The target is an ImmA/IrrE family metallo-endopeptidase from Weissella viridescens, whose sequence, possibly a single domain, is: MTGTSLGQLRKYLEYLAHESGIDVVYSYDMGPNTTDFVMPKLKTIILNMHYQTPVSLAFRLAHEISHLLYGDYSSQQLYHFSPLCVTSEERAAHVGAIHLIAKYVYQEVPKEYRNYFEFMDILGLPSSFENMVIEELMEL
The starting binder, a nanobody numbered sequentially along the chain shown, is: QVQLQESGGGLVQPGGSLRLSCAASGTTVEGNVMGWYRQAPGKERELVASINFFDSTYYAESVEGRFTISRDNVKNTLYLQMNSLKPEDTAMYYCRDRFTGSWGQGTQVTVSS

This is the structural model for those sequences.
């Protein structure tokens, strides 16, 4: 499978971002250990194209979109991607990302035909996401 | 603008076959989540078959083993091959693009003796 299958998902997420007034910037100027982040006041997502992670670019984009769509801006903080769900805000962003993608893929597919393993595999999600993904796929 | 144009419907006898086509413009079939739906008179529109961006397919129980969804990425077209057709398959069939939520105009399939 080429990267084409995730390309359309990424374009769908870019469309969602655009419809919500969110700018998406693909940066090639950061090192491999710098995570993606958002600047909430500017409604701008910065995706580090050199970031070394097994998590797909599409999921990382959905995660940052979820921060801006569902996040609480009262703290006025920068939001950085973290696959470990270190904060409740990061966990909520992972849940939101899964929700956005699952609606695109499985909205009208019956629950018993929704394949959480394929979902996680193609998006590059670590096994620690399993229960979160199962819950979100069951609750569409 | 996204346009989806279904074709290939018609009148067919029980046990016959039809191949439906959905020609897409303004959106891409490759890597997209797309599906075929049908609506029989007096019934709600139902998902019959879908294909997702990792090429996994879903089929409604009533058509499993008889219908096959596929796509031709060069022609930017989605297909539904319908074999062993039954009178219960009589319906208006619609193609749908999940990217924008667009629908086609539909093509009628009528299965009668």
């Amino acid at each position: 499978m080429t990267g084409t299958s995730l390309g359309q998902l990424r374009k769908y997420l870019e469309y969602l971002a655009h419809e919500s007034g969110i700018d998406v910037v693909y940066s090639y100027d950061m090192g491999p250990n710098t995570t993606d982040f958002v600047m909430p006041k500017l409604k701008t997502i910065i995706l580090n194209m050199h970031y070394q992670t097994p998590v797909s670019l599409a999921f990382r984009l959905a995660h940052e979109i979820s921060h801006l769509l569902y996040g609480d801006y009262s703290s006025q903080q920068l939001y950085h991607f973290s696959p470990l769900c270190v904060t409740s805000e990061e966990r909520a962003a992972h849940v939101g990302a899964i929700h956005l993608i699952a609606k695109y893929v499985y909205q009208e597919v019956p629950k018993e035909y929704r394949n959480y393993f394929e979902f996680m595999d193609i998006l590059g999600l670590p096994s620690s996401f399993e229960n979160m993904v199962i819950e979100e796929l069951m609750e569409l | 603008q996204v346009q989806l144009q279904e074709s290939g419907g018609g009148l067919v006898q029980p046990g016959g076959s039809l191949r439906l086509s959905c020609a897409a413009s303004g959106t891409t079939v490759e890597g997209n989540v797309m599906g075929w739906y049908r609506q029989a008179p007096g019934k709600e529109r139902e998902l019959v078959a879908s294909i997702n961006f990792f090429d996994s397919t879903y089929y409604a129980e009533s058509v499993e083993g008889r219908f096959t969804i596929s796509r031709d990425n060069v022609k930017n077209t989605l297909y539904l091959q319908m074999n062993s057709l039954k009178p219960e398959d009589t319906a208006m069939y619609y193609c749908r693009d999940r990217f924008t939520g667009s629908w086609g105009q539909g093509t009628q399939v009528t299965v009668s003796s």
Every structure described here, and every gain or loss in binding, was computed rather than measured.

The variant N32F, Y58M, R98I changed one residue in each CDR of the starting design, the first reference, and its affinity was predicted to be far lower. In the reference, N32 hydrogen-bonded to the target's Y104, Y58 lay against V109, P110 and Y113, and R98 reached the backbone of K103 and Y104 while pairing its charge with E108. The model could not place the variant with confidence, so its new contacts are unknown. One likely cost was the positive charge at 98, since isoleucine cannot form a salt bridge. The reference stayed as it was.

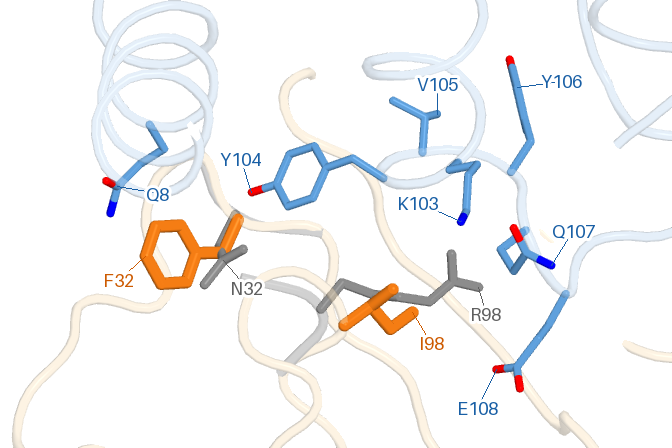
N32F and R98I on the binder, laid onto the earlier design's pose, with the old side chains gray, the new ones orange and target residues including Y104 and E108 blue. Each close-up shows one of several predicted models, with close polar atoms joined by dashes; only those that persist from model to model count as bonds in the text.

The next variant carried G31W in CDR1, Y58W in CDR2 and F99Y in CDR3. Its recognition of the target was predicted to be much poorer. G31 had made only light contact with the target's T4, S5, Q8 and Y104, while F99 sat against K11 and Y12, and Y58 held its place by V109, P110 and Y113. No reliable placement came out for the variant. Tryptophan put a very large side chain where glycine had none, so crowding in CDR1 may have contributed. The reference was kept.

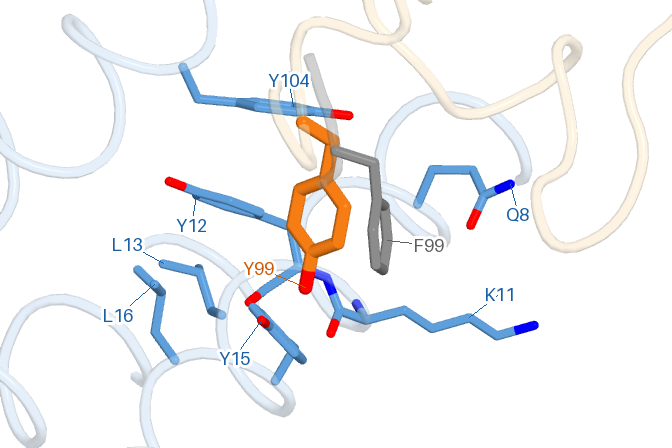
F99Y on the binder, laid onto the earlier design's pose, near the target's K11 and Y12.

With N32D in CDR1 and both R96F and R98Y in CDR3 applied to the binder, binding was predicted to go down sharply. R96 and R98 had each formed a salt bridge with the target's E108, and R98 had also hydrogen-bonded to the backbone of K103 and Y104. N32 had supplied its hydrogen bond to Y104. The variant's own interface could not be modelled confidently, but phenylalanine and tyrosine carry no positive charge, so E108 probably lost both of its charged partners. The starting design remained the reference.

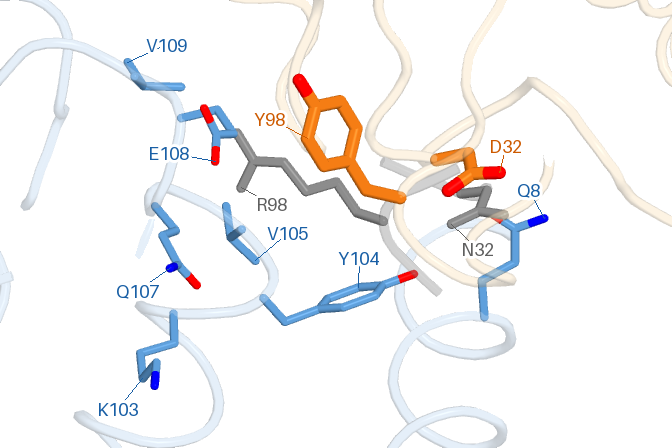
N32D and R98Y on the binder, near the target's Y104 and E108.

The variant E30S, N52L, F53L made one change in CDR1 and two in CDR2, and its affinity was predicted to be higher than the reference's. E30 had rested on the target's T4; S30 made only faint contact with T4 and Q8. At 52, the contact moved from V105 to Y106. F53 had covered L6, L9, Y104, V105 and I122, whereas L53 kept only V105 and I122. These contacts became fewer, so they do not explain the gain, and no single change can be credited. The variant became the new reference.

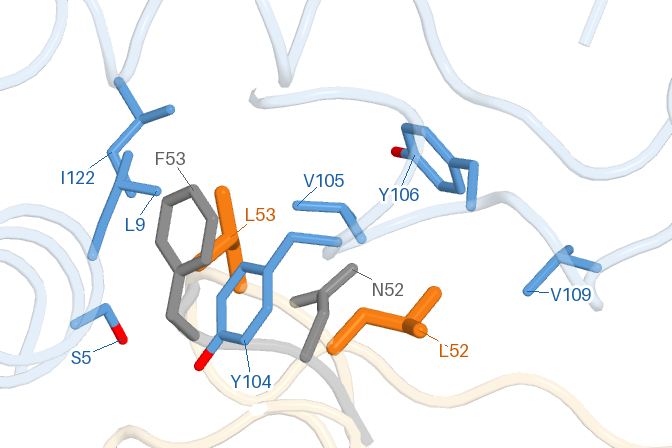
N52L and F53L on the binder, near the target's V105, Y106 and I122.

In the variant G31K, N32T, Y58A, with two changes in CDR1 and one in CDR2, recognition of the target was predicted to be much poorer. G31 and N32 had played their earlier parts, a light touch and a hydrogen bond to the target's Y104, and Y58 still covered V109, P110 and Y113. The model gave no trustworthy arrangement for the replacements. Alanine is far smaller than tyrosine and probably left much of that patch uncovered, though size cannot be the whole story, because the variant with the larger Y58W had also fared badly. The reference did not change.

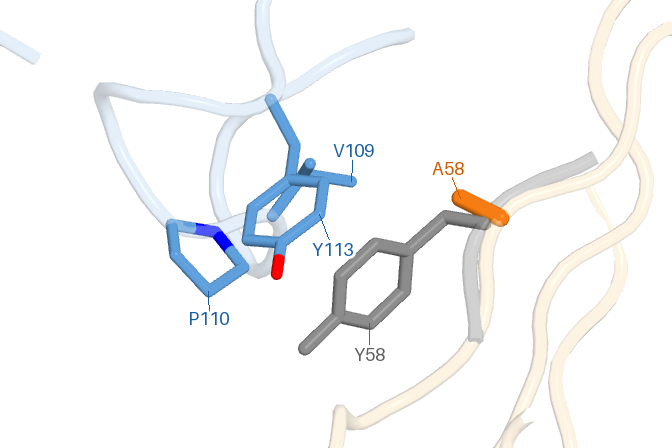
Y58A on the binder, laid onto the earlier design's pose, near the target's V109, P110 and Y113.

Three changes in CDR2 came next: F54Y, S56N and Y58S. With these applied, binding was predicted to go down sharply. F54 had sat against the target's T2, E118 and I122, with its backbone hydrogen-bonded to S5. S56 had hydrogen-bonded to E118, and Y58 had covered V109, P110 and Y113. How the new residues would sit was left unresolved. Serine at 58 is small and polar, so a loss of contact there is a reasonable inference, but the three changes cannot be separated. The reference was retained.

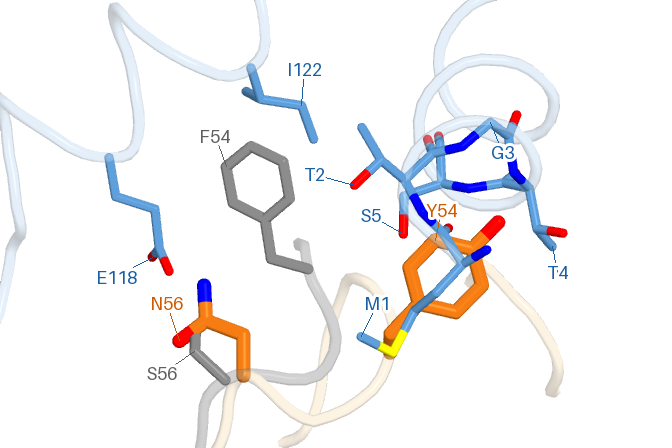
F54Y and S56N on the binder, laid onto the earlier design's pose, near the target's S5, E118 and I122.

The variant S30R, N32Y, L52Y altered two CDR1 positions and one in CDR2, and its affinity was predicted to be far below the reference's. S30 had only grazed the target's T4 and Q8, N32 had hydrogen-bonded to Y104, and L52 had rested on Y106. The model found no convincing fit for the variant. All three new side chains were larger than the ones they replaced, so crowding is one possible cause. The variant was set aside.

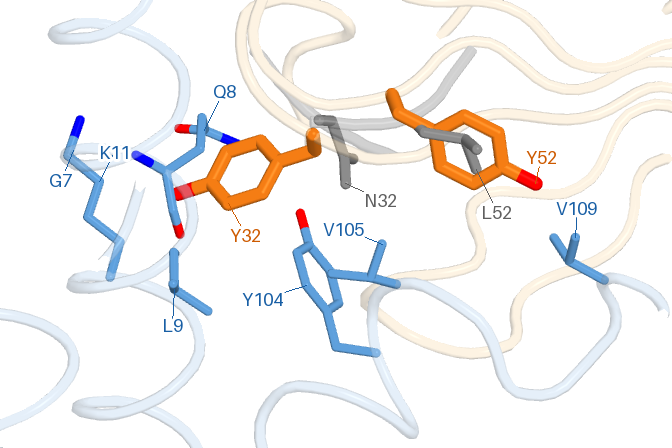
N32Y and L52Y on the binder, laid onto the earlier design's pose, near the target's Q8, Y104 and V105.

The following variant combined F54Y and Y58T in CDR2 with F99L in CDR3. Its recognition of the target was predicted to be much poorer. F54 had contacted the target's T2, E118 and I122, Y58 had covered V109, P110 and Y113, and F99 had lain against K11 and Y12. The replacements' contacts could not be read from the model. Y58T and F99L each removed an aromatic ring, which may have cost contact area. F54Y kept its ring, and its share of the loss is unclear. The reference stood.

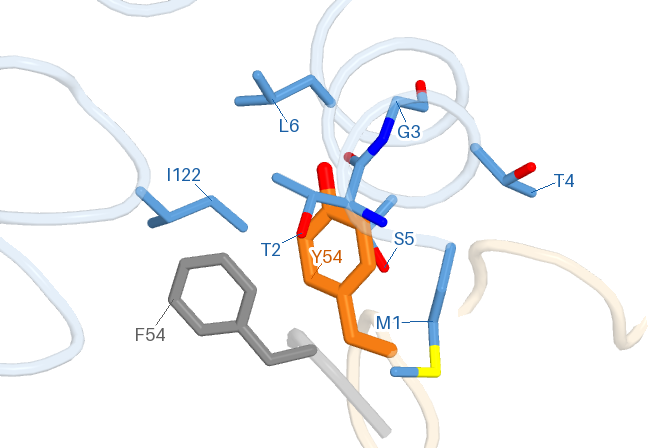
F54Y on the binder, laid onto the earlier design's pose, near the target's S5 and I122.

With S30D and V33I in CDR1 and F54W in CDR2 applied to the binder, binding was predicted to go up. D30 did little, lightly meeting the target's Q8. I33 stayed against Y104 and V105 but lost the backbone hydrogen bond to Y104 that V33 had made, and N32's hydrogen bond to Y104 disappeared too. W54 kept its backbone bond to S5 and its contacts with E118 and I122, gave up T2, and added V105 and L123. Tryptophan's larger nonpolar surface may have outweighed the lost hydrogen bonds, although the changes were not tested apart. This variant became the reference.

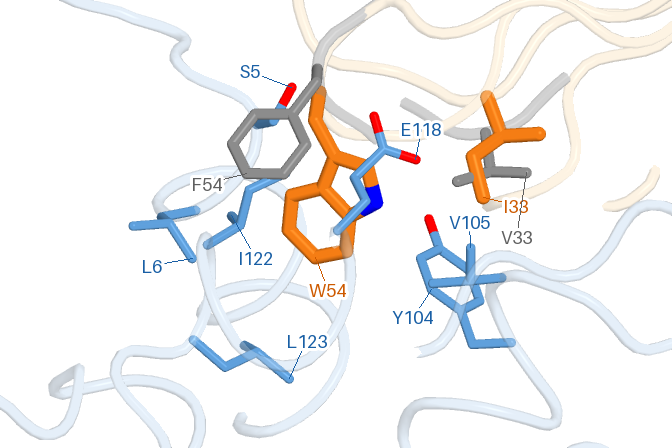
V33I and F54W on the binder, near the target's Y104, V105, E118, I122 and L123.

The variant I33W, Y58Q, Y59W made one change in CDR1 and two in CDR2, and its affinity was predicted to be far lower than the reference's. I33 had lain against the target's Y104 and V105, Y58 against V109, P110 and Y113, and Y59 had made slight contact with Y113. No dependable placement was obtained. Tryptophan is much bulkier than isoleucine and may not have fitted at 33, but the other two changes could also have contributed. The reference was unchanged.

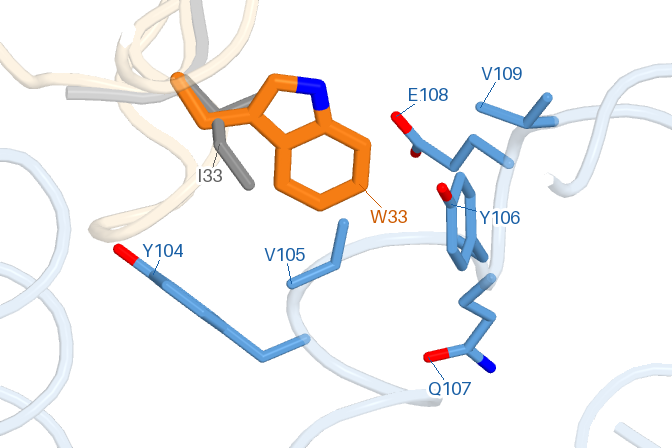
I33W on the binder, laid onto the earlier design's pose, near the target's Y104 and V105.

The next variant joined G31T in CDR1, S56L in CDR2 and F99V in CDR3. Recognition of the target was predicted to be much poorer. G31 had touched T4, S5 and Q8 only lightly, S56 had hydrogen-bonded to the target's E118, and F99 had covered K11 and Y12. The model offered no firm picture of the new interface. Leucine's side chain cannot hydrogen-bond, so the link from 56 to E118 was probably lost. The reference carried on.

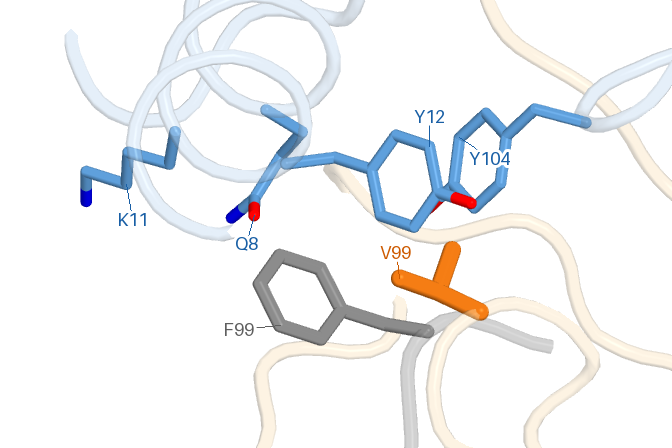
F99V on the binder, laid onto the earlier design's pose, near the target's K11 and Y12.

With N32H in CDR1 and L52N and L53F in CDR2, the last two restoring the starting residues, binding was predicted to go up. N32 had by then only skimmed the target's Q8 and Y104; H32 hydrogen-bonded to Q8 and lay against it. N52 moved from Y106 and V109 to V105. F53 kept S5, L9 and V105, gained I122 and gave up Y104. Elsewhere, W54 gained a hydrogen bond to E118, and R98 regained its salt bridge with E108 while losing its packing against Y104. The added polar and charged links plausibly helped, but no one change can claim the gain. This variant became the reference.

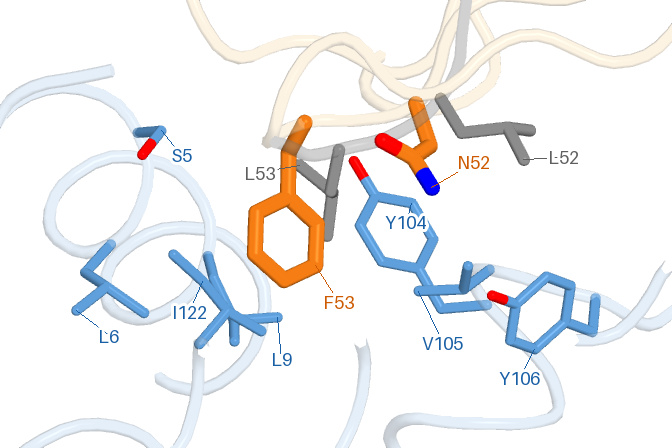
L52N and L53F on the binder, near the target's S5, L9, V105 and I122.

The variant I33P, S56N, R96S placed one change in each CDR, and its affinity was predicted to be far lower than the reference's. I33 had rested on the target's Y104 and V105, S56 had hydrogen-bonded to E118, and R96 had formed a salt bridge with E108. The variant could not be positioned reliably. Serine has no charge to offer E108, so the loss of that salt bridge is a likely part of the result. The reference was kept.

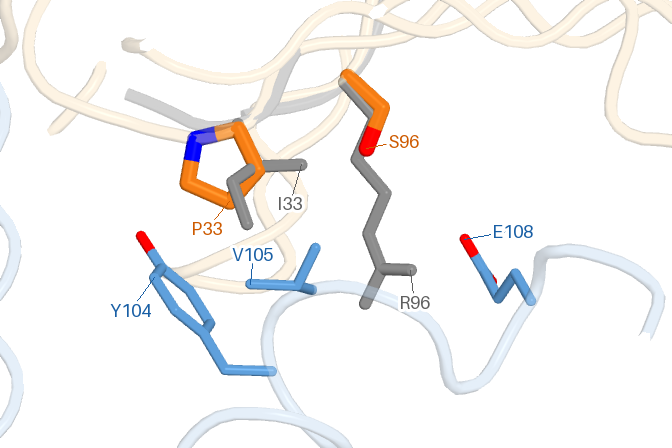
I33P and R96S on the binder, laid onto the earlier design's pose, near the target's Y104, V105 and E108.

D30E in CDR1, N52S in CDR2 and F99M in CDR3 made up the next variant. Its recognition of the target was predicted to be much poorer. D30 had made marginal contact with the target's T4 and Q8, N52 had sat against V105, and F99 had covered K11 and Y12. The model left the new contacts undecided. D30E preserved the negative charge, whereas F99M gave up an aromatic ring, which may have weakened the contact with K11 and Y12. The reference remained in place.

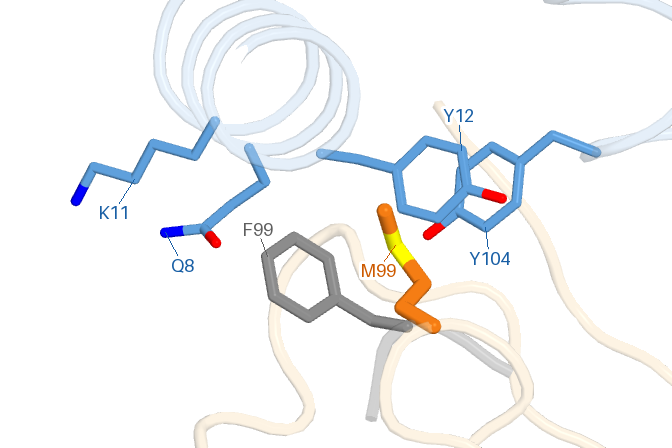
F99M on the binder, laid onto the earlier design's pose, near the target's K11 and Y12.

With G31P in CDR1 and R96E and R98H in CDR3 applied to the binder, binding was predicted to go down sharply. Both arginines had formed salt bridges with the target's E108, and R98 had also hydrogen-bonded to the backbone of K103 and Y104. G31 had lightly touched S5 and Q8. No settled interface emerged for the variant. R96E set a negative charge where a positive one had faced E108, so repulsion probably replaced attraction. The variant was not carried forward.

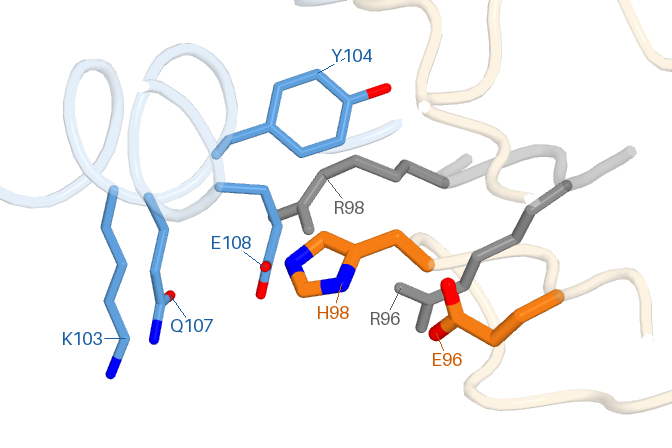
R96E and R98H on the binder, near the target's K103, Y104 and E108.

The variant T28F, F53T, F99Q changed one residue in each CDR, and its affinity was predicted to be far lower than the reference's. T28 had brushed the target's Q8, F53 had lain against S5, L9, V105 and I122, and F99 against K11 and Y12. The replacements could not be placed with any certainty. Threonine is smaller and more polar than phenylalanine, a poor match for the largely nonpolar surroundings of 53. The reference held.

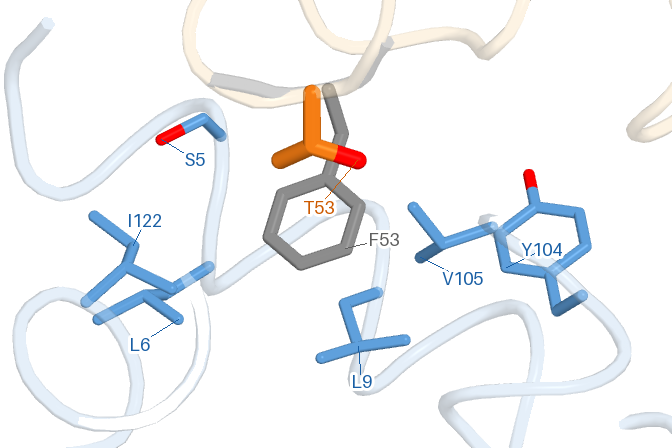
F53T on the binder, laid onto the earlier design's pose, near the target's L9, V105 and I122.

Another variant brought together I33M in CDR1 with W54Q and Y59L in CDR2. Its recognition of the target was predicted to be much poorer. W54 had covered the target's V105, Y106, E118, F119 and I122 and hydrogen-bonded to E118; I33 had rested on Y104 and V105, and Y59 had met Y113 only slightly. The modelled variant gave no clear view of what replaced these contacts. Glutamine can hydrogen-bond but lacks tryptophan's broad nonpolar surface, a probable loss at 54. The reference was retained.

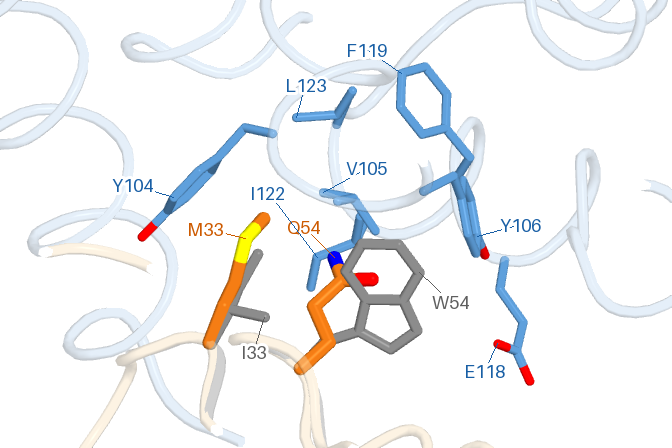
I33M and W54Q on the binder, laid onto the earlier design's pose, near the target's Y104, V105, E118 and I122.

With D30S in CDR1, Y59F in CDR2 and F99M in CDR3 applied to the binder, binding was predicted to go down sharply. D30 and Y59 had made only slight contacts, with the target's T4 and Q8 and with Y113, while F99 had covered K11 and Y12. The model again yielded no confident arrangement. Serine at 30 had earlier been part of an improved variant, so F99M is the more suspect change, though this variant does not isolate it. The reference did not change.

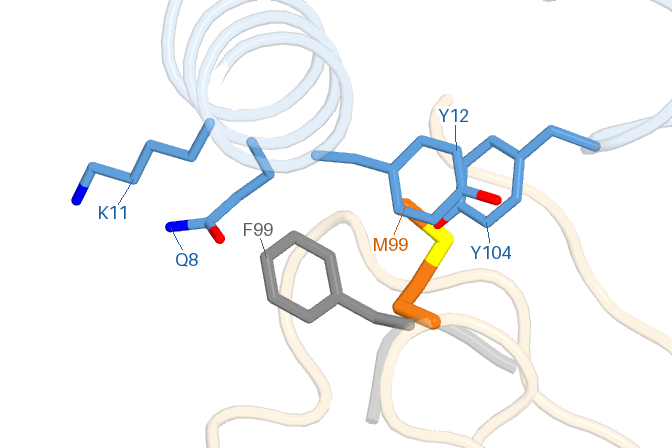
F99M on the binder, laid onto the earlier design's pose, near the target's K11 and Y12.

The best design overall was therefore the variant that introduced N32H, L52N and L53F. It differed from the starting nanobody by E30D, N32H, V33I and F54W, and its predicted binding was far stronger than the start's. Its sequence is: QVQLQESGGGLVQPGGSLRLSCAASGTTVDGHIMGWYRQAPGKERELVASINFWDSTYYAESVEGRFTISRDNVKNTLYLQMNSLKPEDTAMYYCRDRFTGSWGQGTQVTVSS

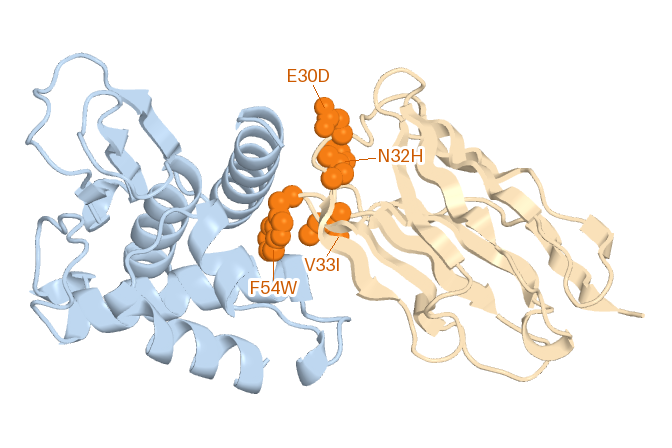
The whole final complex, with the target pale blue, the binder pale orange and the side chains that differ from the start shown as orange spheres.

What the predictions favored was a nonpolar centre bordered by charged and polar contacts. On the binder, I33, F53 and W54 met the target's V105 and its neighbours. Position 33 seemed to want a modest aliphatic side chain, as V33 and I33 both served, while variants with tryptophan, proline or methionine fared badly. At 54, tryptophan accompanied a gain, and variants with tyrosine or glutamine lost. Position 53 accepted phenylalanine or leucine but not, in the one combination tried, threonine.

The target's E108 called for positive charge, supplied by R96 and R98; every variant that replaced either arginine lost heavily. S56 offered E118 a hydrogen bond, and H32 offered one to Q8. Y58, over V109, P110 and Y113, and F99, over K11 and Y12, were best left alone, since no variant that replaced either one improved, even with another aromatic residue. G31 was likewise best kept small. Position 30 touched the target little and tolerated several residues, so it offered less to gain.

The changes always came in groups, so these are leanings rather than proofs. The safest course they suggest is to keep the arginines, Y58 and F99, to fill the centre without overfilling it, and to avoid placing negative charge opposite E108.